# Mutating a minibinder against alpha-ribazole phosphatase

The target was alpha-ribazole phosphatase from Gammaproteobacteria.

Target sequence: MDWALSAVLYANCLTSQNDLVDICLIRHTRPQIEAGICYGRLDLDLAKSFEQEAVLAAAVLPSGFQHVYSSPLQRCRKLADFLGFNYRLDDRLRELDFGDWEGRSWAEISESSFKDWTDNVEAFIFPGGESFAEFQARVEQFLSQLPGGRTLLITHAGVIKVAYGMLAGKPLNEATAFAVEYGQCLRVVDGLPSLLPASNRSLLSPLA

Starting binder sequence: MLSVDIGDYRVYLVRRQDDEGAYLVVLIKKNGKIYDRYEVRESDYDSLSEAVEDVLREASEYLDVDLDEIKEKFEEEYE

The predicted pose of the binder on its target:
Amino acid sequence: MDWALSAVLYANCLTSQNDLVDICLIRHTRPQIEAGICYGRLDLDLAKSFEQEAVLAAAVLPSGFQHVYSSPLQRCRKLADFLGFNYRLDDRLRELDFGDWEGRSWAEISESSFKDWTDNVEAFIFPGGESFAEFQARVEQFLSQLPGGRTLLITHAGVIKVAYGMLAGKPLNEATAFAVEYGQCLRVVDGLPSLLPASNRSLLSPLA
Amino acid sequence: MLSVDIGDYRVYLVRRQDDEGAYLVVLIKKNGKIYDRYEVRESDYDSLSEAVEDVLREASEYLDVDLDEIKEKFEEEYE
Repeated sequence: MDWALSAVLYANCLTSQNDLVDICLIRHTRPQIEAGICYGRLDLDLAKSFEQEAVLAAAVLPSGFQHVYSSPLQRCRKLADFLGFNYRLDDRLRELDFGDWEGRSWAEISESSFKDWTDNVEAFIFPGGESFAEFQARVEQFLSQLPGGRTLLITHAGVIKVAYGMLAGKPLNEATAFAVEYGQCLRVVDGLPSLLPASNRSLLSPLA
Repeated sequence: MLSVDIGDYRVYLVRRQDDEGAYLVVLIKKNGKIYDRYEVRESDYDSLSEAVEDVLREASEYLDVDLDEIKEKFEEEYE
């Protein structure tokens, strides 16, 4: 008896009026800051390579977005402006506020806080910042309120990790380990995740 | 990535690869933002040259310029 398949087909029929869930989340391009330095709330400007990176990011995005949202931080807004979309700002798309860690090396932070981080990621409270739980909740609330249709979110690595966990049904340890590069896009179609581009983008440019 | 200026527009030609293979993208920029984009799958063509010509034809039609003019500008940039 294949009633599980029948239930899936029936559910699809009931939602035929609603558009397929198709969400693209793109990470902003490289900010003007040294590699390996923690930042979240800091409203950094973009590196000199912005236009080159933004063109490559534009090349991986599908067409036909019905809804576009951006983090209010300038590294996201400038990408949204370059891409030419009409978009809405939403504060819930901001990067995690790392508080006192901002401006410090990730290597130094990881060395001094490694056990607390690995033992208790979900309950961790960033000194002077927000808790991970607060961050996760605001991102999940935003995602739960999205209208149907193809949607673009111009945002940050931390937000994309939470979205990967929620939209693709991944456990927290897998979601927090999920990696997305500058200008790379996570696309989730009906719960099925993919990365755009899937491989090393810079080494596959045959015309360079 | 290659790019050329045609009038007030800047035209980018980008080659990318994903799990389904290589594809070409043309992006048309004016006033600091992208106005249009076209793409083709290389596997739909017998050669890269044919794929490049077809995607550049989309740009030539958008810009209302001769395809050969666009092709020549990109060839000069490649040299």

All structures here were computed rather than measured, so every effect on binding is a prediction.

## Step 1: R15V/D19W

The binder's Arg15, on strand 2, rested against target Pro206, while its loop residue Asp19 only grazed target Ala198. If R15V/D19W were made, binding would probably be about the same, and the starting design was kept.

Val15 just brushed target Leu203, and Trp19 found no lasting partner. The contact with Pro206 was apparently worth little, and a large hydrophobic ring offers no obvious benefit without a surface to cover.

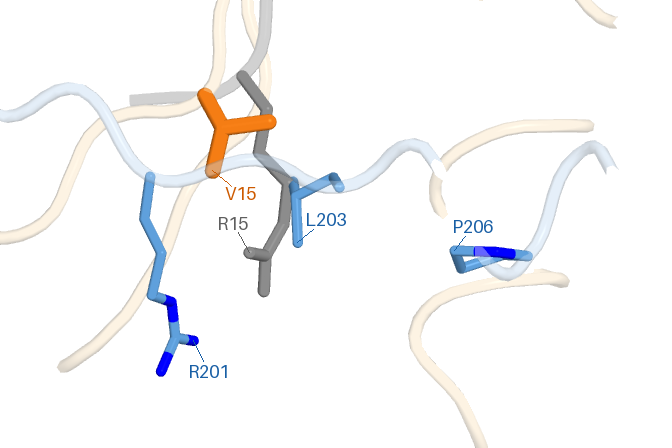
R15V near target Arg201, Leu203 and Pro206, with the old side chain in gray, the new one in orange and target residues in blue. Each close-up shows one of several predicted models, with close polar atoms joined by dashes; the description keeps to bonds found in a majority of the models.

## Step 2: V14K/Q17M

On binder strand 2, Val14 sat against Ala59 of a target helix, and Gln17 lightly touched target Pro197, Ser199 and Leu204. According to the structural model, V14K/Q17M greatly decreased binding, and the pair was dropped.

The variant could not be placed reliably on the target. A likely cause was the introduction of a long, charged lysine at a small nonpolar contact, although Met17 may have contributed.

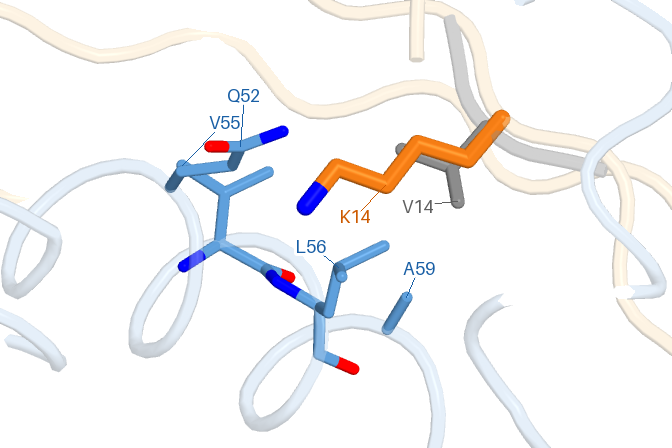
V14K laid onto the earlier design's pose, with target Gln52, Val55, Leu56 and Ala59.

## Step 3: I34Y

Ile34, on binder strand 4, lay against target Phe82, and their backbones shared a hydrogen bond. The predicted effect of I34Y on affinity was strongly detrimental, so isoleucine stayed.

No dependable bound arrangement emerged. Tyrosine has the same backbone groups as isoleucine, so the trouble probably came from its bulky, rigid ring, which may not fit while the two backbones remain close.

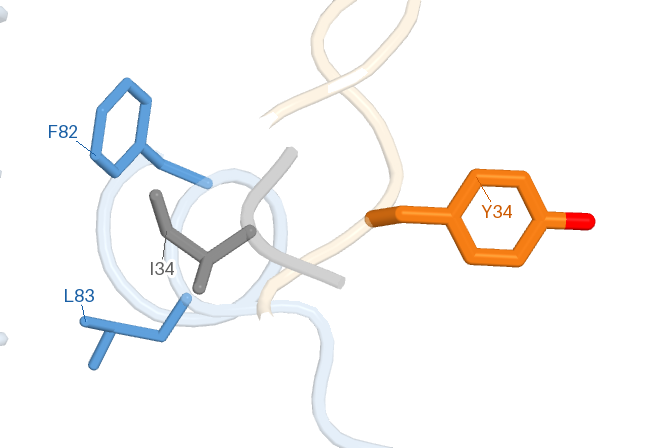
I34Y superimposed on the earlier design's pose, beside target Phe82 and Leu83.

## Step 4: L27V

From binder strand 3, Leu27 reached Val55, Ala58 and Ala59 on the target helix. The prediction for L27V put its effect on binding at roughly nil, and leucine was retained.

The shorter valine kept only the contact with Val55. Elsewhere, binder Arg16 traded target Pro197 for Leu56, and binder Ile34 picked up target Leu83. Either reaching the two alanines mattered little, or these adjustments made up for the loss.

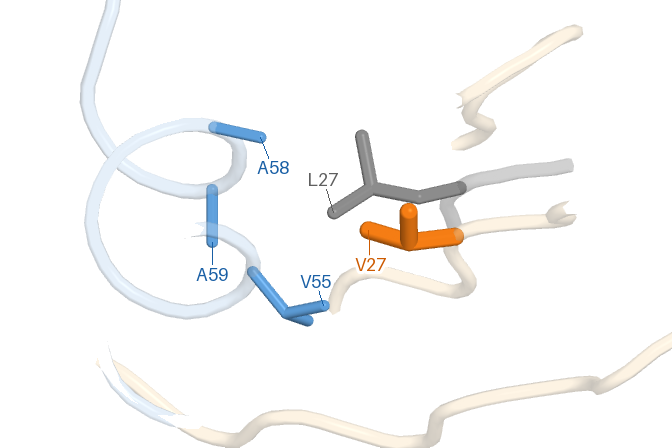
L27V with target Val55, Ala58 and Ala59.

## Step 5: L13F/I34M

Leu13, on binder strand 2, made only glancing contact with target Leu207, while binder Ile34 held target Phe82 through packing and a backbone hydrogen bond. With L13F/I34M, binding would probably be little changed, so the starting design remained the best design so far.

Phe13 had no persistent contact. Met34 preserved both interactions with Phe82 and also reached target Leu83, suggesting that a flexible aliphatic chain fits where tyrosine did not. Binder Gln17 gained a hydrogen bond to target Ser202, and binder Asp18 a salt bridge to target Arg201, yet the added contacts brought no clear advantage.

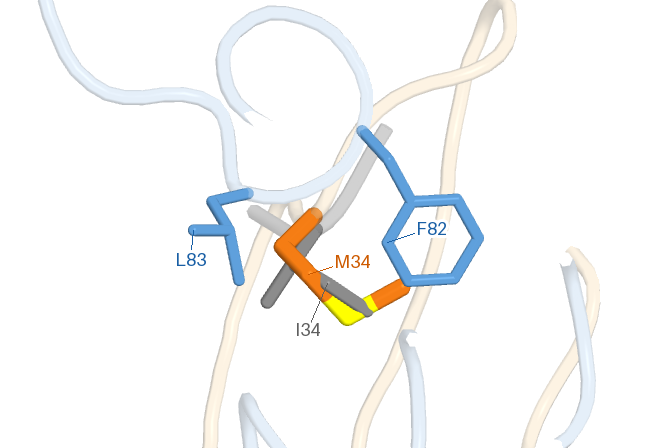
I34M with target Phe82 and Leu83.

## Step 6: K33R/Y78A

Lys33, on binder strand 4, leaned on Gly84 in a target loop, and Tyr78, on binder helix 2, skimmed target Leu207. In the structural model, K33R/Y78A increased binding, and both mutations were carried forward.

Arg33 lay against target Phe82 and Gly84 and formed a hydrogen bond to the Gly84 backbone. Ala78 remained as peripheral as the tyrosine had been. Arginine's flat guanidinium group can pack and donate hydrogen bonds at once, which is a plausible explanation, but neither mutation was tested alone.

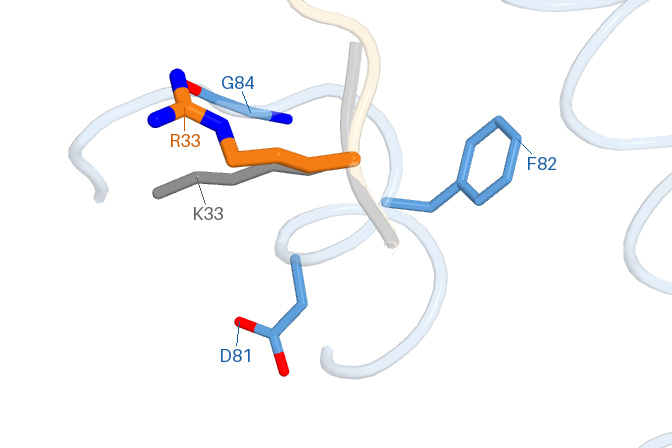
K33R with target Asp81, Phe82 and Gly84.

## Step 7: R16E

In the best design so far, Arg16 on strand 2 contacted target Val60 and Pro197 and hydrogen-bonded to target Ser202. The expected effect of R16E on affinity was strongly beneficial, and it joined K33R/Y78A.

Glu16 kept the contact with Val60 and settled against target Arg201, forming a salt bridge. This single mutation accounted for the gain, probably because it replaced a positive charge near a target arginine with a complementary negative one.

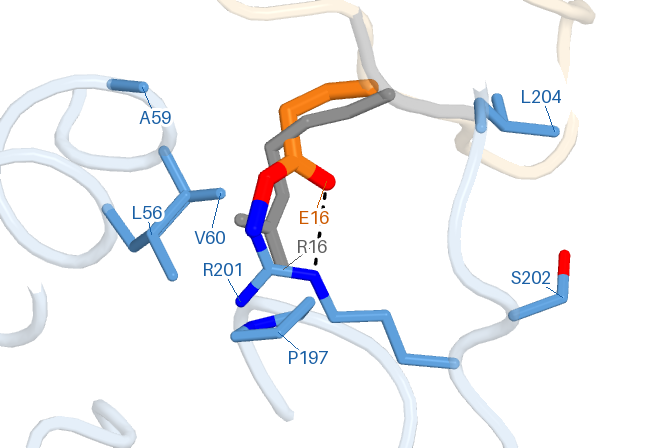
R16E among target residues including Val60, Pro197, Arg201 and Ser202.

## Step 8: R15Q

Binder Arg15 now lay along target Leu204, Ser205 and Pro206, with a hydrogen bond to the Ser205 backbone. The computed effect of R15Q on binding was essentially neutral, and it was not adopted.

Gln15 only grazed Ser205, again suggesting that the contacts at position 15 were dispensable. The salt bridge from binder Glu16 to target Arg201 also disappeared. The benefit of R16E may therefore have owed more to removing arginine, or to general charge complementarity, than to one fixed ion pair.

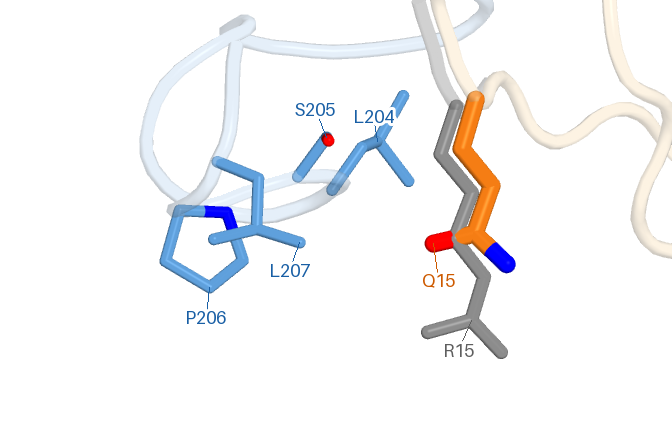
R15Q with target Leu204, Ser205, Pro206 and Leu207.

## Step 9: K29R

Lys29, on binder strand 3, formed a salt bridge with target Glu51 and rested on target Phe82. If K29R were made, binding would probably stay much as it was, so the best design so far did not change.

Arg29 reproduced both interactions, as one long cation replacing another often does. Binder Ile34 gained target Leu83 while binder Arg33 lost Phe82, with no evident net effect.

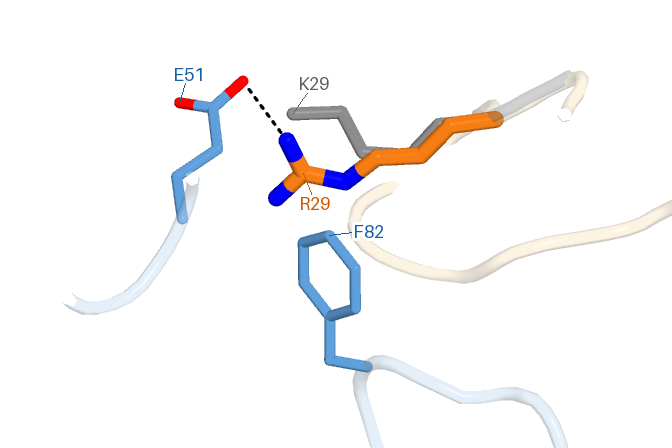
K29R with target Glu51 and Phe82.

## Step 10: E16D/R33Q

Binder Glu16 touched target Val60 and paired with Arg201. Binder Arg33 lay against target Phe82 and Gly84, hydrogen-bonding to the latter's backbone. According to the structural model, E16D/R33Q sharply decreased binding, and it was discarded.

Asp16 lost Val60 and the salt bridge, contacting target Leu56, Arg201 and Leu203 and hydrogen-bonding to the Leu203 backbone. Gln33 kept its hydrogen bond but none of the packing. The binder shifted, and its Tyr12 lost a hydrogen bond to target Glu51. The shorter side chains may have been unable to support the earlier pose, though their effects could not be separated.

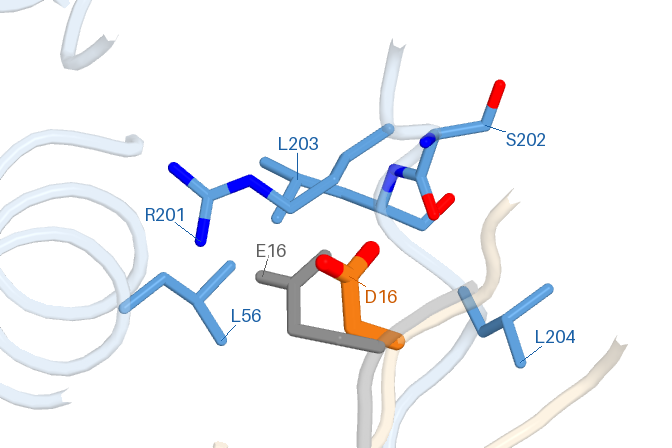
E16D, with the old binder laid onto the new pose, near target Leu56, Arg201 and Leu203.

## Step 11: L13K/V14E

Binder Leu13 rested on target Pro206, and its neighbor Val14 on target Ala59. The predicted effect of L13K/V14E on affinity was severely detrimental, and neither mutation was kept.

Modeling gave no trustworthy placement for this variant. Charges of both signs at position 14 had now accompanied large losses, which suggested a cost for burying charge against the helix. Each had come with a second mutation, however, so this remained an inference.

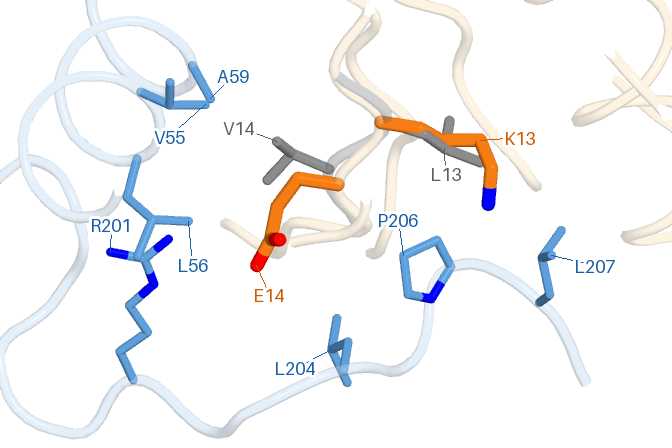
L13K/V14E laid onto the earlier design's pose, near target residues including Val55, Leu56, Ala59 and Pro206.

## Step 12: L13I/R33H

This step replaced binder Leu13, which touched target Pro206, and binder Arg33, which engaged target Phe82 and Gly84. The prediction for L13I/R33H was unfavorable for binding, and the pair was set aside.

Ile13 contacted target Leu207 instead, and His33 retained only the hydrogen bond to the Gly84 backbone. As in step 10, the binder moved and its Tyr12 parted from target Glu51. The resemblance hinted that a hydrogen bond at position 33 was insufficient without arginine's reach and packing, although Ile13 could also have been responsible.

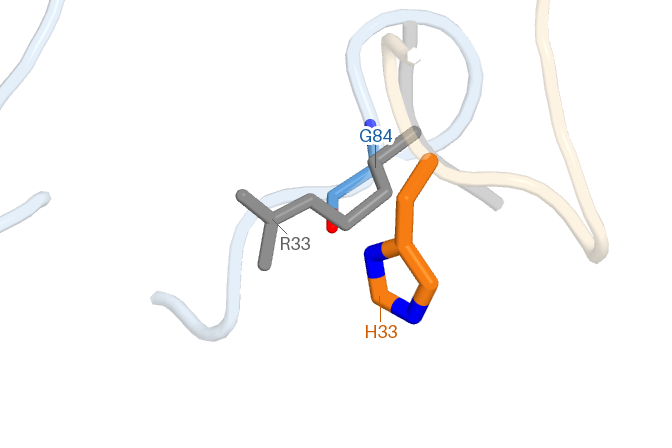
R33H beside target Gly84, with the old binder laid onto the new pose.

## Step 13: Y12F/L24F

Tyr12, on binder strand 2, lay against target Glu51 and Val55 and hydrogen-bonded to Glu51. Leu24, on binder strand 3, scarcely reached target Pro206. With Y12F/L24F, binding would probably be badly compromised, so both original residues stayed.

Lacking a hydroxyl, Phe12 lost Glu51 and sat against target Val55 and Phe82, while Phe24 settled onto Pro206. Binder Val14 moved from target Ala59 to Val55 and Leu56, binder Leu27 also lost Ala59, and binder Glu16 lost target Val60. The hydroxyl may have helped align the sheet on the helix, but the larger Phe24 could equally have disturbed it.

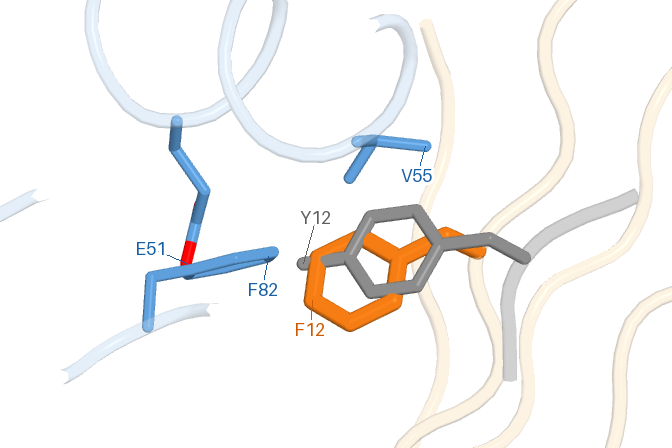
Y12F with target Glu51, Val55 and Phe82.

## Step 14: A22D/K29I

On binder strand 3, Ala22 had no stable contact with the target, whereas Lys29 paired with target Glu51 and touched Phe82. The expected effect of A22D/K29I on affinity was beneficial, and both mutations were carried forward.

Asp22 likewise found no regular partner, and Ile29 kept Phe82 while giving up the salt bridge. Binder Ile34 gained target Leu83, binder Leu27 lost target Ala58 and Ala59, and binder Arg33 lost Phe82. These contacts did not readily explain the gain. Isoleucine may be cheaper to bury beside an aromatic ring than lysine, or Asp22 may have acted indirectly.

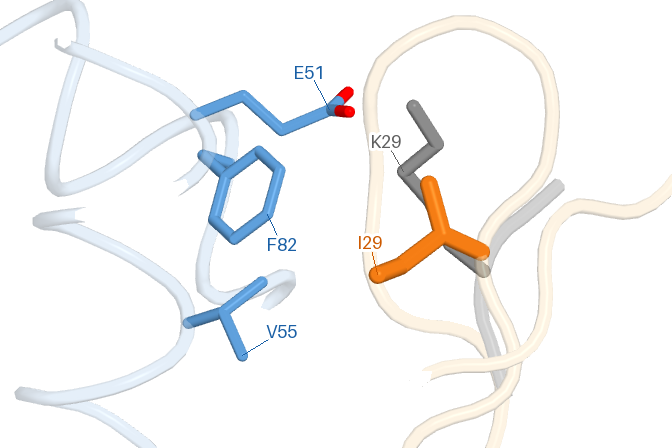
K29I with target Glu51, Val55 and Phe82.

## Step 15: Y12K/R33V

Binder Tyr12 still hydrogen-bonded to target Glu51 and covered Val55, while binder Arg33 touched target Gly84 and bonded to its backbone. The computed effect of Y12K/R33V on binding was highly unfavorable, and the variant was rejected.

No reliable complex was obtained. Lysine could in principle pair with Glu51 but lacks tyrosine's broad ring, and valine's side chain cannot donate a hydrogen bond. Two attachment points were probably weakened together.

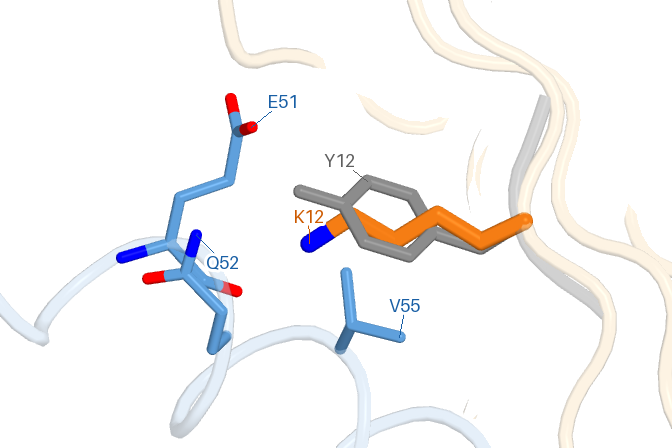
Y12K superimposed on the earlier design's pose, with target Glu51, Gln52 and Val55.

## The final design and what the target wants

The best design overall came from step 14. It carried R16E/A22D/K29I/K33R/Y78A and was predicted to bind far better than the starting design, with a confidently modeled interface.

Final binder sequence: MLSVDIGDYRVYLVREQDDEGDYLVVLIIKNGRIYDRYEVRESDYDSLSEAVEDVLREASEYLDVDLDEIKEKFEEEAE

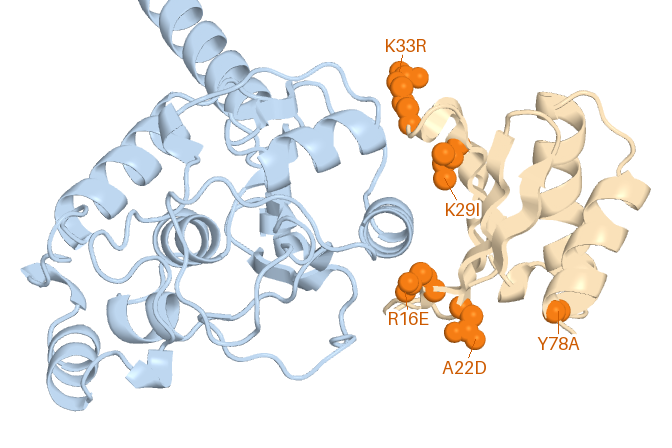
The final complex, with the target in pale blue, the binder in pale orange and side chains that differ from the start as orange spheres.

The predictions favored a binder sheet presenting nonpolar side chains to the target's helices. Binder Val14 and Val25 met target Ala59, binder Leu27 met target Val55, and binder Ile29 and Ile34 met target Phe82, with Ile34 adding a backbone hydrogen bond and a contact with target Leu83. Valine was tolerated at position 27 and methionine at 34.

Around this patch, the predictions favored specific polar residues on the binder: tyrosine at 12 for target Glu51, arginine at 33 for target Gly84, and glutamate at 16 near target Arg201, the only gain traced to a single mutation. The final model also placed binder Met1 on target Gln52, Val55 and Leu56, paired binder Arg10 with Glu51, and hydrogen-bonded binder Arg37 to the Ala59 backbone. Like Val25, these three were never varied.

The predictions argued against tyrosine at binder position 34. On the less direct evidence of paired mutations, they also disfavored charge at 14, shortening Glu16, and replacing Tyr12 or Arg33.